The target is a post-transcriptional regulator from Alicyclobacillaceae, or possibly one domain of it: MNGSDDKVTIGSSDDTNEFVESQKTEESSAKSLLSADELSLMIEELCHSKAEEFSFFGYKNITGQEIWECVSSRYKKGMPPLYKIVDDILSLRVNAFMDWALMSVYKR

The starting design is a 76-residue minibinder with three helices: MDIILFIKFFAGSGTFRQLLASLKSLIKSFANAIKEAKDKKELQKALKKIKKKLRKSLKALEKLEKELEKKEKKKK

Predicted starting complex, target first:
């Protein structure tokens, strides 16, 4: 494709994703942060799908953010491993979520 | 916290990246099953299979997380 460089990098802005070939500063830490962002996005997608699962069974107007807030409310002492986070989201029961949602309204 | 430390420690691992890609694909399948199901019975069947596969992927990640914890204890 762009044999201009072995890396298909270009000064043209049309090759946005490929502009990395220039002096990408010390990106070791940036790669770690990108992986953390990717993992956060995956959790976000899972929470959204869980809300859609509840909606399919008749519990409407639930957002993925509310799912996350409900699940993470038990993590006040620290984030557990990813395995536990995903399992907690998958196993969240609608009754527990609805009870939590009611309490959140009164907290306001 | 633990998640960020876990990612930072294993970010260059090909096995970790493969597990993340598998997990992402399964989460995507979960979302698609909800969108494509036409009745509750079909959805429940599809979700059950996907949740089983997700739990298998989570078990593989748990092993990596335990390896990370062992390394942290050694460095402590």
């Amino acid at each position: 494709m762009n044999g201009s460089d072995d890396k298909v990098t270009i000064g043209s802005s049309d090759d946005t994703n490929e502009f990395v070939e220039s002096q990408k500063t010390e990106e070791s830490s940036a790669k770690s942060l990108l992986s953390a962002d990717e993992l956060s996005l995956m959790i976000e997608e899972l929470c959204h799908s869980k809300a859609e699962e509840f909606s399919f069974f008749g519990y409407k107007n639930i957002t993925g953010q509310e799912i996350w807030e409900c699940v993470s409310s038990r993590y006040k002492k620290g984030m557990p491993p990813l395995y536990k986070i995903v399992d907690d989201i998958l196993s969240l029961r609608v009754n527990a979520f609805m009870d939590w949602a009611l309490m959140s309204v009164y907290k306001r | 916290m633990d998640i960020i430390l876990f990612i930072k420690f294993f970010a260059g691992s090909g096995t970790f990246r493969q597990l993340l890609a598998s997990l992402k694909s399964l989460i995507k399948s979960f979302a698609n099953a909800i969108k494509e199901a036409k009745d509750k019975k079909e959805l429940q069947k599809a979700l059950k299979k996907i949740k089983k596969k997700l739990r298998k992927s989570l078990k593989a990640l748990e092993k990596l997380e335990k390896e990370l914890e062992k390394k942290e204890k050694k460095k402590k």

The site is mostly helical. One stretch of the target presents L39, M42 and L46, then polar S49, K50, E52 and E53, then F56 and F57. A second supplies Y83, V86, D87 and L90. All structures here are computed, and every outcome comes from comparing modelled interfaces, with nothing measured. Each step mutates the current lead, the best binder so far, and residues belong to the binder unless called the target's.

## Step 1: K24M + E65K

How would you characterise binding after K24M + E65K?

Result: Impaired, in the prediction. In the starting design, K24 on helix 2 lies against target M42, and E65 on helix 3 against target P81. The variant cannot be placed reliably on the target, so neither mutation can be singled out. Both are dropped.

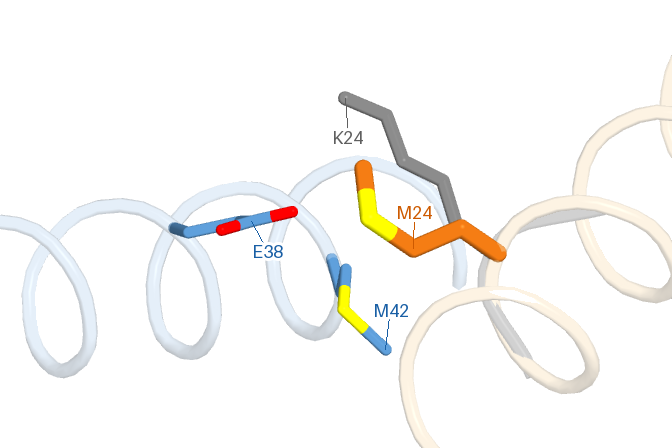
K24M laid onto the earlier pose near target E38 and M42, with the old side chain gray, the new one orange and target residues blue. Each close-up shows one of several predicted models, with close polar atoms joined by dashes; the discussion ignores those that don't recur across predictions.

## Step 2: I7F

What does I7F do to affinity for the target?

Result: It leaves predicted affinity about the same. On helix 1, phenylalanine meets target S35, A36 and L39, just as isoleucine does, while K24 picks up target E38. The larger ring reaches no new partner, which may be why it adds nothing. The current lead keeps I7.

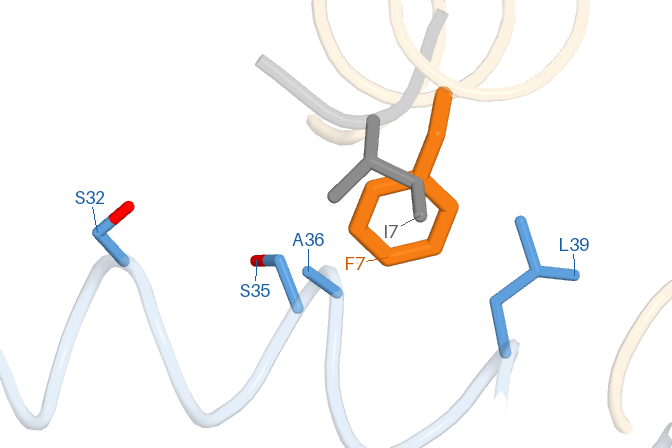
I7F beside target S32, S35, A36 and L39.

## Step 3: F30R + I34V

Does F30R + I34V compromise binding?

Result: No, modelled binding is intact. On helix 2, F30 rests on target L46 and S49. Arginine instead hydrogen-bonds to target S49, forms a salt bridge with target E53 and touches target L90, though it nears the positive target K50. The smaller V34 keeps target E52 and E53 but loses S49. Gains and losses may cancel, and the pair is not adopted.

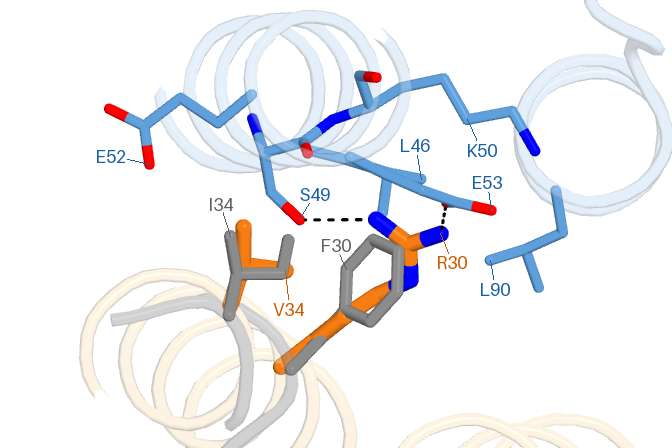
F30R + I34V among target L46, S49, K50, E52, E53 and L90.

## Step 4: D2S

What is the binding outcome of D2S?

Result: Essentially unchanged, as computed. D2, at the start of helix 1, only grazes target M79, and serine finds no lasting partner. I7 also slips off target A36, at no evident cost. The current lead stands.

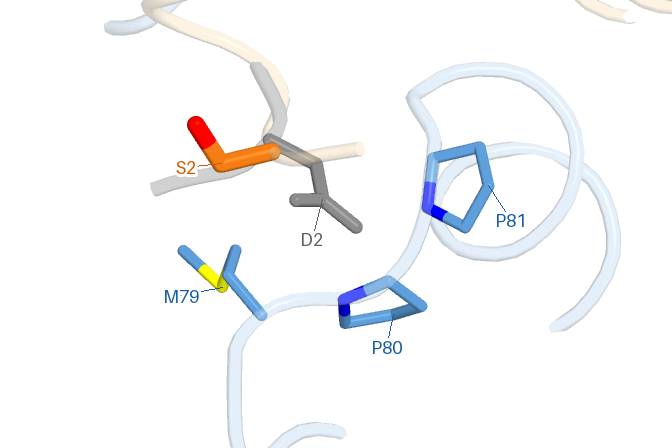
D2S near target M79, P80 and P81.

## Step 5: K24L + L47R

What happens to affinity with K24L + L47R?

Result: Predicted affinity falls sharply. In the current lead, K24 touches target M42 and L47, on helix 3, touches target E53. Arginine might seem a natural partner for that glutamate, yet no dependable binding arrangement emerges. Losing the leucine's packing could be responsible, but K24L is also a suspect. Neither is kept.

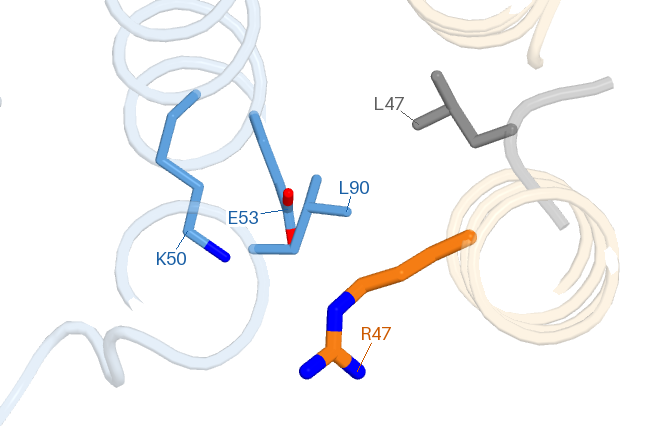
L47R with target K50, E53 and L90.

## Step 6: L23R

Is binding compromised by L23R?

Result: Yes, severely, according to the prediction. L23 on helix 2 makes a nonpolar contact with target M42, and with arginine there the binder's placement becomes uncertain. A likely reason is that burying a charge against methionine strips away its water and offers no countercharge. L23 stays.

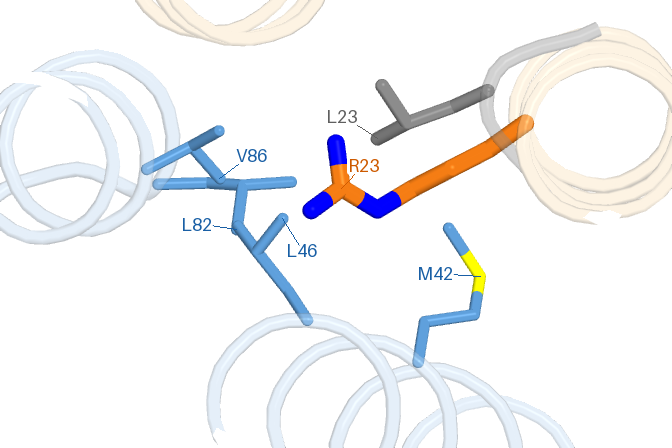
L23R laid onto the earlier pose, with target M42, L46, L82 and V86.

## Step 7: D2E

How does binding fare with D2E?

Result: About the same in the model. Glutamate keeps the negative charge and adds a carbon of reach, but the faint touch on target M79 gives way to no consistent contact. The mutation is set aside.

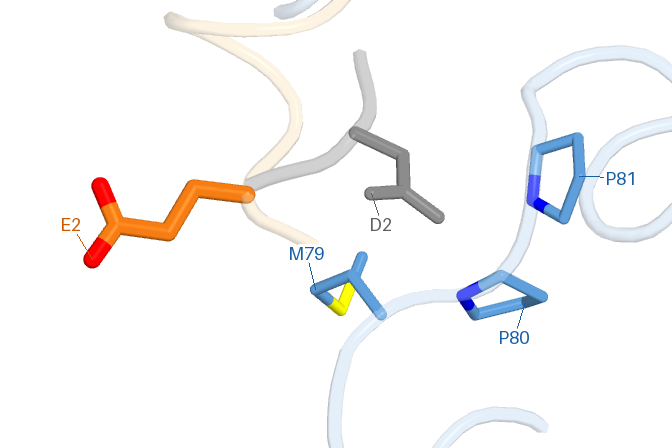
D2E beside target M79, P80 and P81.

## Step 8: D2T

What does D2T do to affinity?

Result: It leaves computed affinity roughly unchanged. Threonine, with its methyl group, settles against target M79, which aspartate only brushes. Three neutral substitutions suggest that position 2 is too peripheral to matter much, and D2 remains.

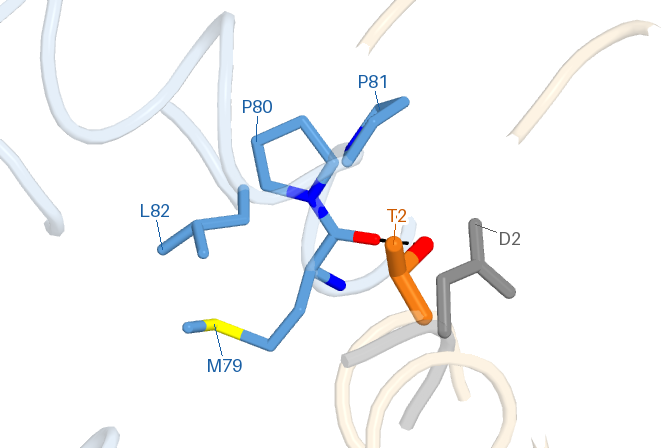
D2T with target M79, P80, P81 and L82.

## Step 9: K24F + I34F

Does binding suffer with K24F + I34F?

Result: Yes, predicted binding is weaker. The rings inherit the old partners: target M42 for position 24, and target S49, E52 and E53 for position 34. Elsewhere L61 and E65 gain target Y83, but L20, A37 and L43 lose target M42, F56 and F57, respectively. Added bulk on helix 2 may disturb the surrounding fit. Both are discarded.

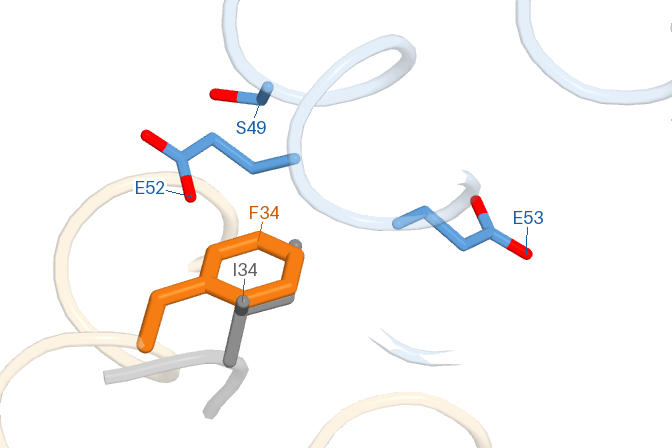
I34F against target S49, E52 and E53.

## Step 10: K24R + A37M

How would you describe binding after K24R + A37M?

Result: Impaired, as modelled. Arginine preserves both the charge of K24 and its contact with target M42. In the loop after helix 2, A37 sits against target F56, which the longer methionine hardly reaches. That spot may suit a small residue, though the two mutations are not separated. The current lead holds.

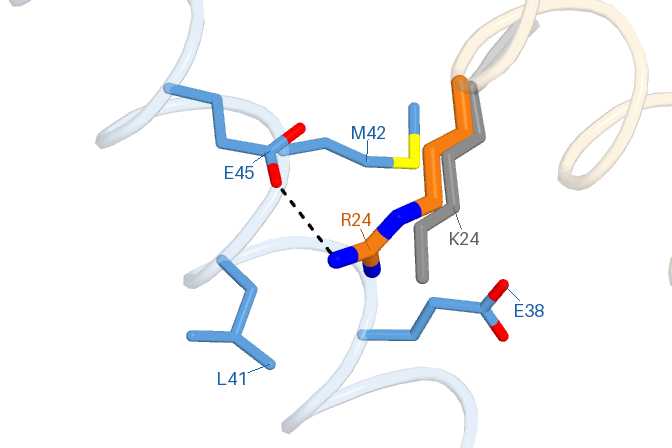
K24R, with the old binder laid onto the new pose, near target E38, L41, M42 and E45.

## Step 11: A11V + A31E

Where does A11V + A31E take affinity?

Result: Far lower, by prediction. A11 on helix 1 and A31 on helix 2 just skim target S35 and S49, respectively. The variant has no trustworthy docked position, so contacts cannot explain the loss. Crowding by valine and repulsion between the new glutamate and the target's acidic residues are both possible. The alanines stay.

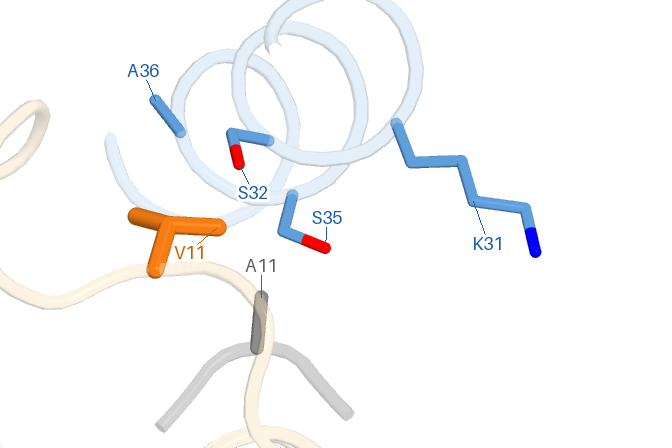
A11V near target K31, S32, S35 and A36.

## Step 12: I3W + F30R

Does I3W + F30R compromise binding?

Result: It doesn't; it strengthens predicted binding. I3 on helix 1 touches only target I85, whereas tryptophan spreads across target L39, I43, M79, L82 and I85. R30 again trades target L46 for a hydrogen bond to target S49, a salt bridge with target E53 and contact with target L90.

Since F30R is neutral alongside I34V, the broad indole on a nonpolar patch is a tempting explanation, but I3W is never tested alone. The variant becomes the current lead.

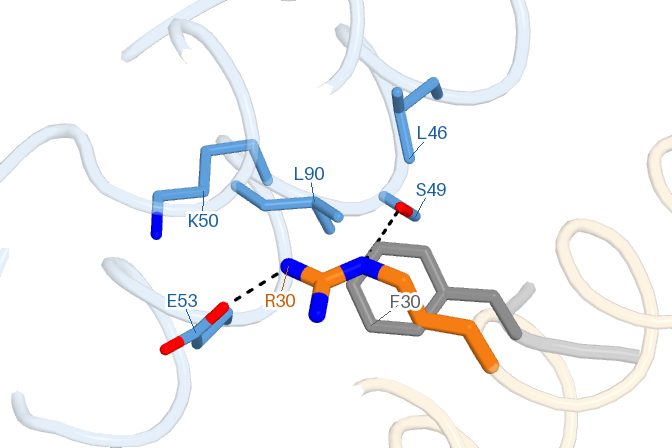
F30R among target L46, S49, K50, E53 and L90.

## Step 13: L20V + K51D

What is the outcome for binding with L20V + K51D?

Result: Improved, as computed. On helix 2, L20 contacts target E38, L39 and M42, while valine contacts target L34 and L39. On helix 3, K51 by now has no stable partner, and aspartate only brushes target L90. F16 gains target L34, and L61 gains target Y83. The benefit may lie in these small adjustments, and neither mutation can claim it alone. Both join the current lead.

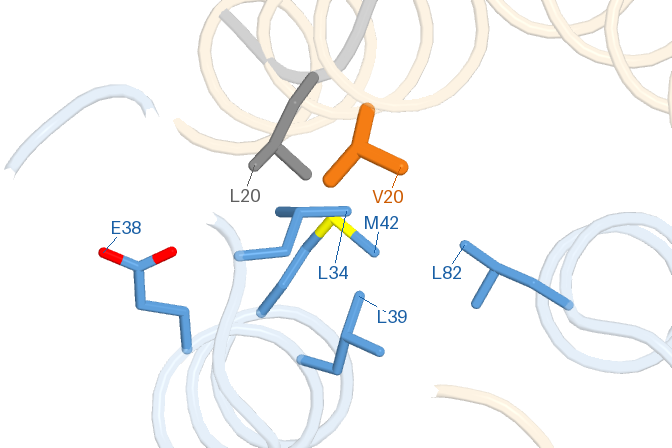
L20V with target L34, E38, L39, M42 and L82.

## Step 14: A31S + L58I

What does A31S + L58I do to affinity?

Result: It leaves expected affinity about level. Serine replaces a slight touch on target S49 with a hydrogen bond to target E52. On helix 3, isoleucine keeps target Y83 and V86 and exchanges target D87 for L82. The binder shifts, bringing D51 and R55 onto target L90 but taking W3 off target I43 and F6 off target L82. The changes appear to offset one another, and neither mutation is retained.

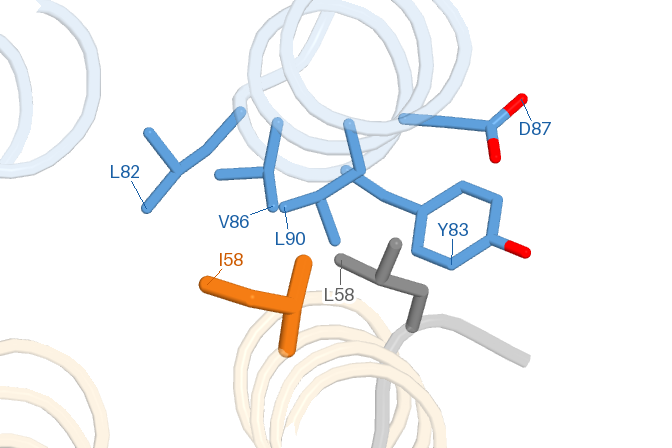
L58I beside target L82, Y83, V86, D87 and L90.

## Step 15: V20F

Is binding compromised by V20F?

Result: No, it is predicted to be stronger. Phenylalanine gives up target L34, keeps target L39 and adds target E38, M42 and L82. The ring plausibly helps by spanning both stretches of the site. Meanwhile, F6 and F10 gain target S35, I7 loses target S35 and L39, F16 loses target L34, and E65 hydrogen-bonds to the backbone of target L82. This single mutation earns the credit and enters the current lead.

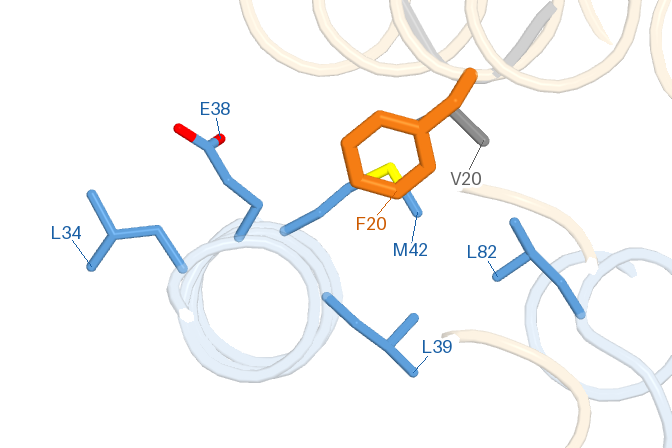
V20F among target L34, E38, L39, M42 and L82.

## Step 16: K24A + D39S

How would you characterise binding after K24A + D39S?

Result: Impaired, in the model. K24 now forms a salt bridge with target E38, while alanine merely grazes target M42. Loop position 39 stays at the fringe of target F56 either way. I7 regains target S35 and L39 as F6 and F10 lose contacts there. The missing salt bridge is a plausible cause, though unproven, and the pair is dropped.

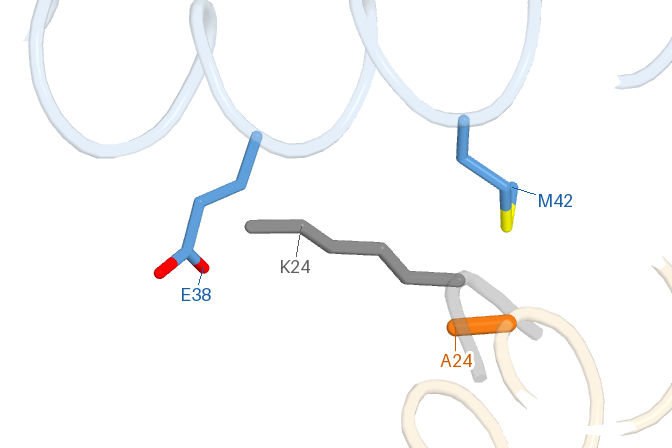
K24A near target E38 and M42.

## Step 17: K28S + L54I

What happens to affinity with K28S + L54I?

Result: Predicted affinity drops. Serine on helix 2 hydrogen-bonds to target E45, which K28 scarcely meets, and position 54 on helix 3 keeps target L90. A few contacts appear elsewhere, but F6, F20 and L58 lose target S35, L82 and D87, respectively. Both new residues favor helices less than the old ones, which might alter the fit. Neither is kept.

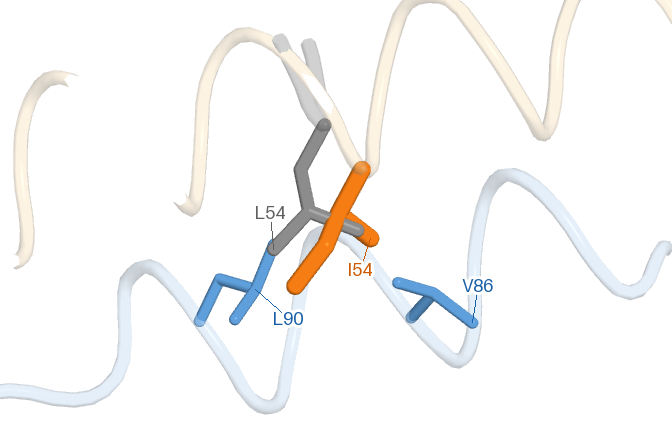
L54I against target V86 and L90.

## The design and its target

The best design overall carries I3W + L20F + F30R + K51D and is predicted to bind far better than the start, with a confidently modelled interface: MDWILFIKFFAGSGTFRQLFASLKSLIKSRANAIKEAKDKKELQKALKKIDKKLRKSLKALEKLEKELEKKEKKKK

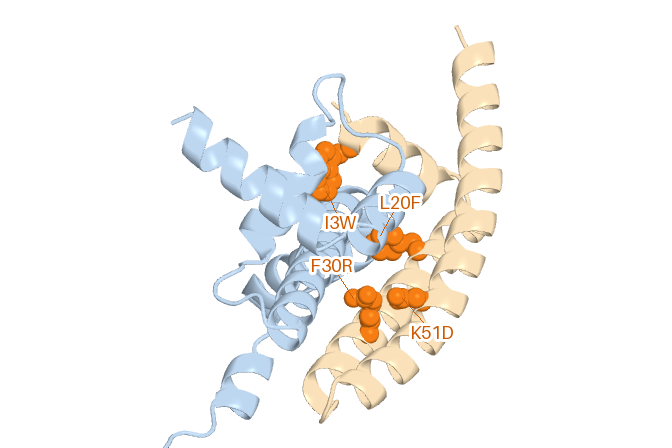
The whole final complex, with the target pale blue, the binder pale orange and side chains that differ from the start as orange spheres.

What does this target want from a binder? The predictions favor large aromatic side chains around target L39. The clearest case is F20, which also reaches target M42 and L82. W3, introduced as half of a pair, ends up against target A36 and L39. Nonpolar packing continues with I27 on target M42 and L46, A37 and L43 on target F56, L54 on target L90, and L58 and L61 on target Y83.

The favored design also matches the target's acids with positive side chains: K24 with target E38, R30 with target E53 and R55 with target D87. E65 adds hydrogen bonds to the backbone of target L82 and Y83.

The predictions argue against arginine at position 23 and, from paired mutations only, against L47R and extra bulk at positions 11, 31, 34 and 37. Every variant replacing K24 fares worse, though each carries a second mutation. Position 2 appears to offer little, and a new hydrogen bond need not improve predicted binding when packing is lost elsewhere.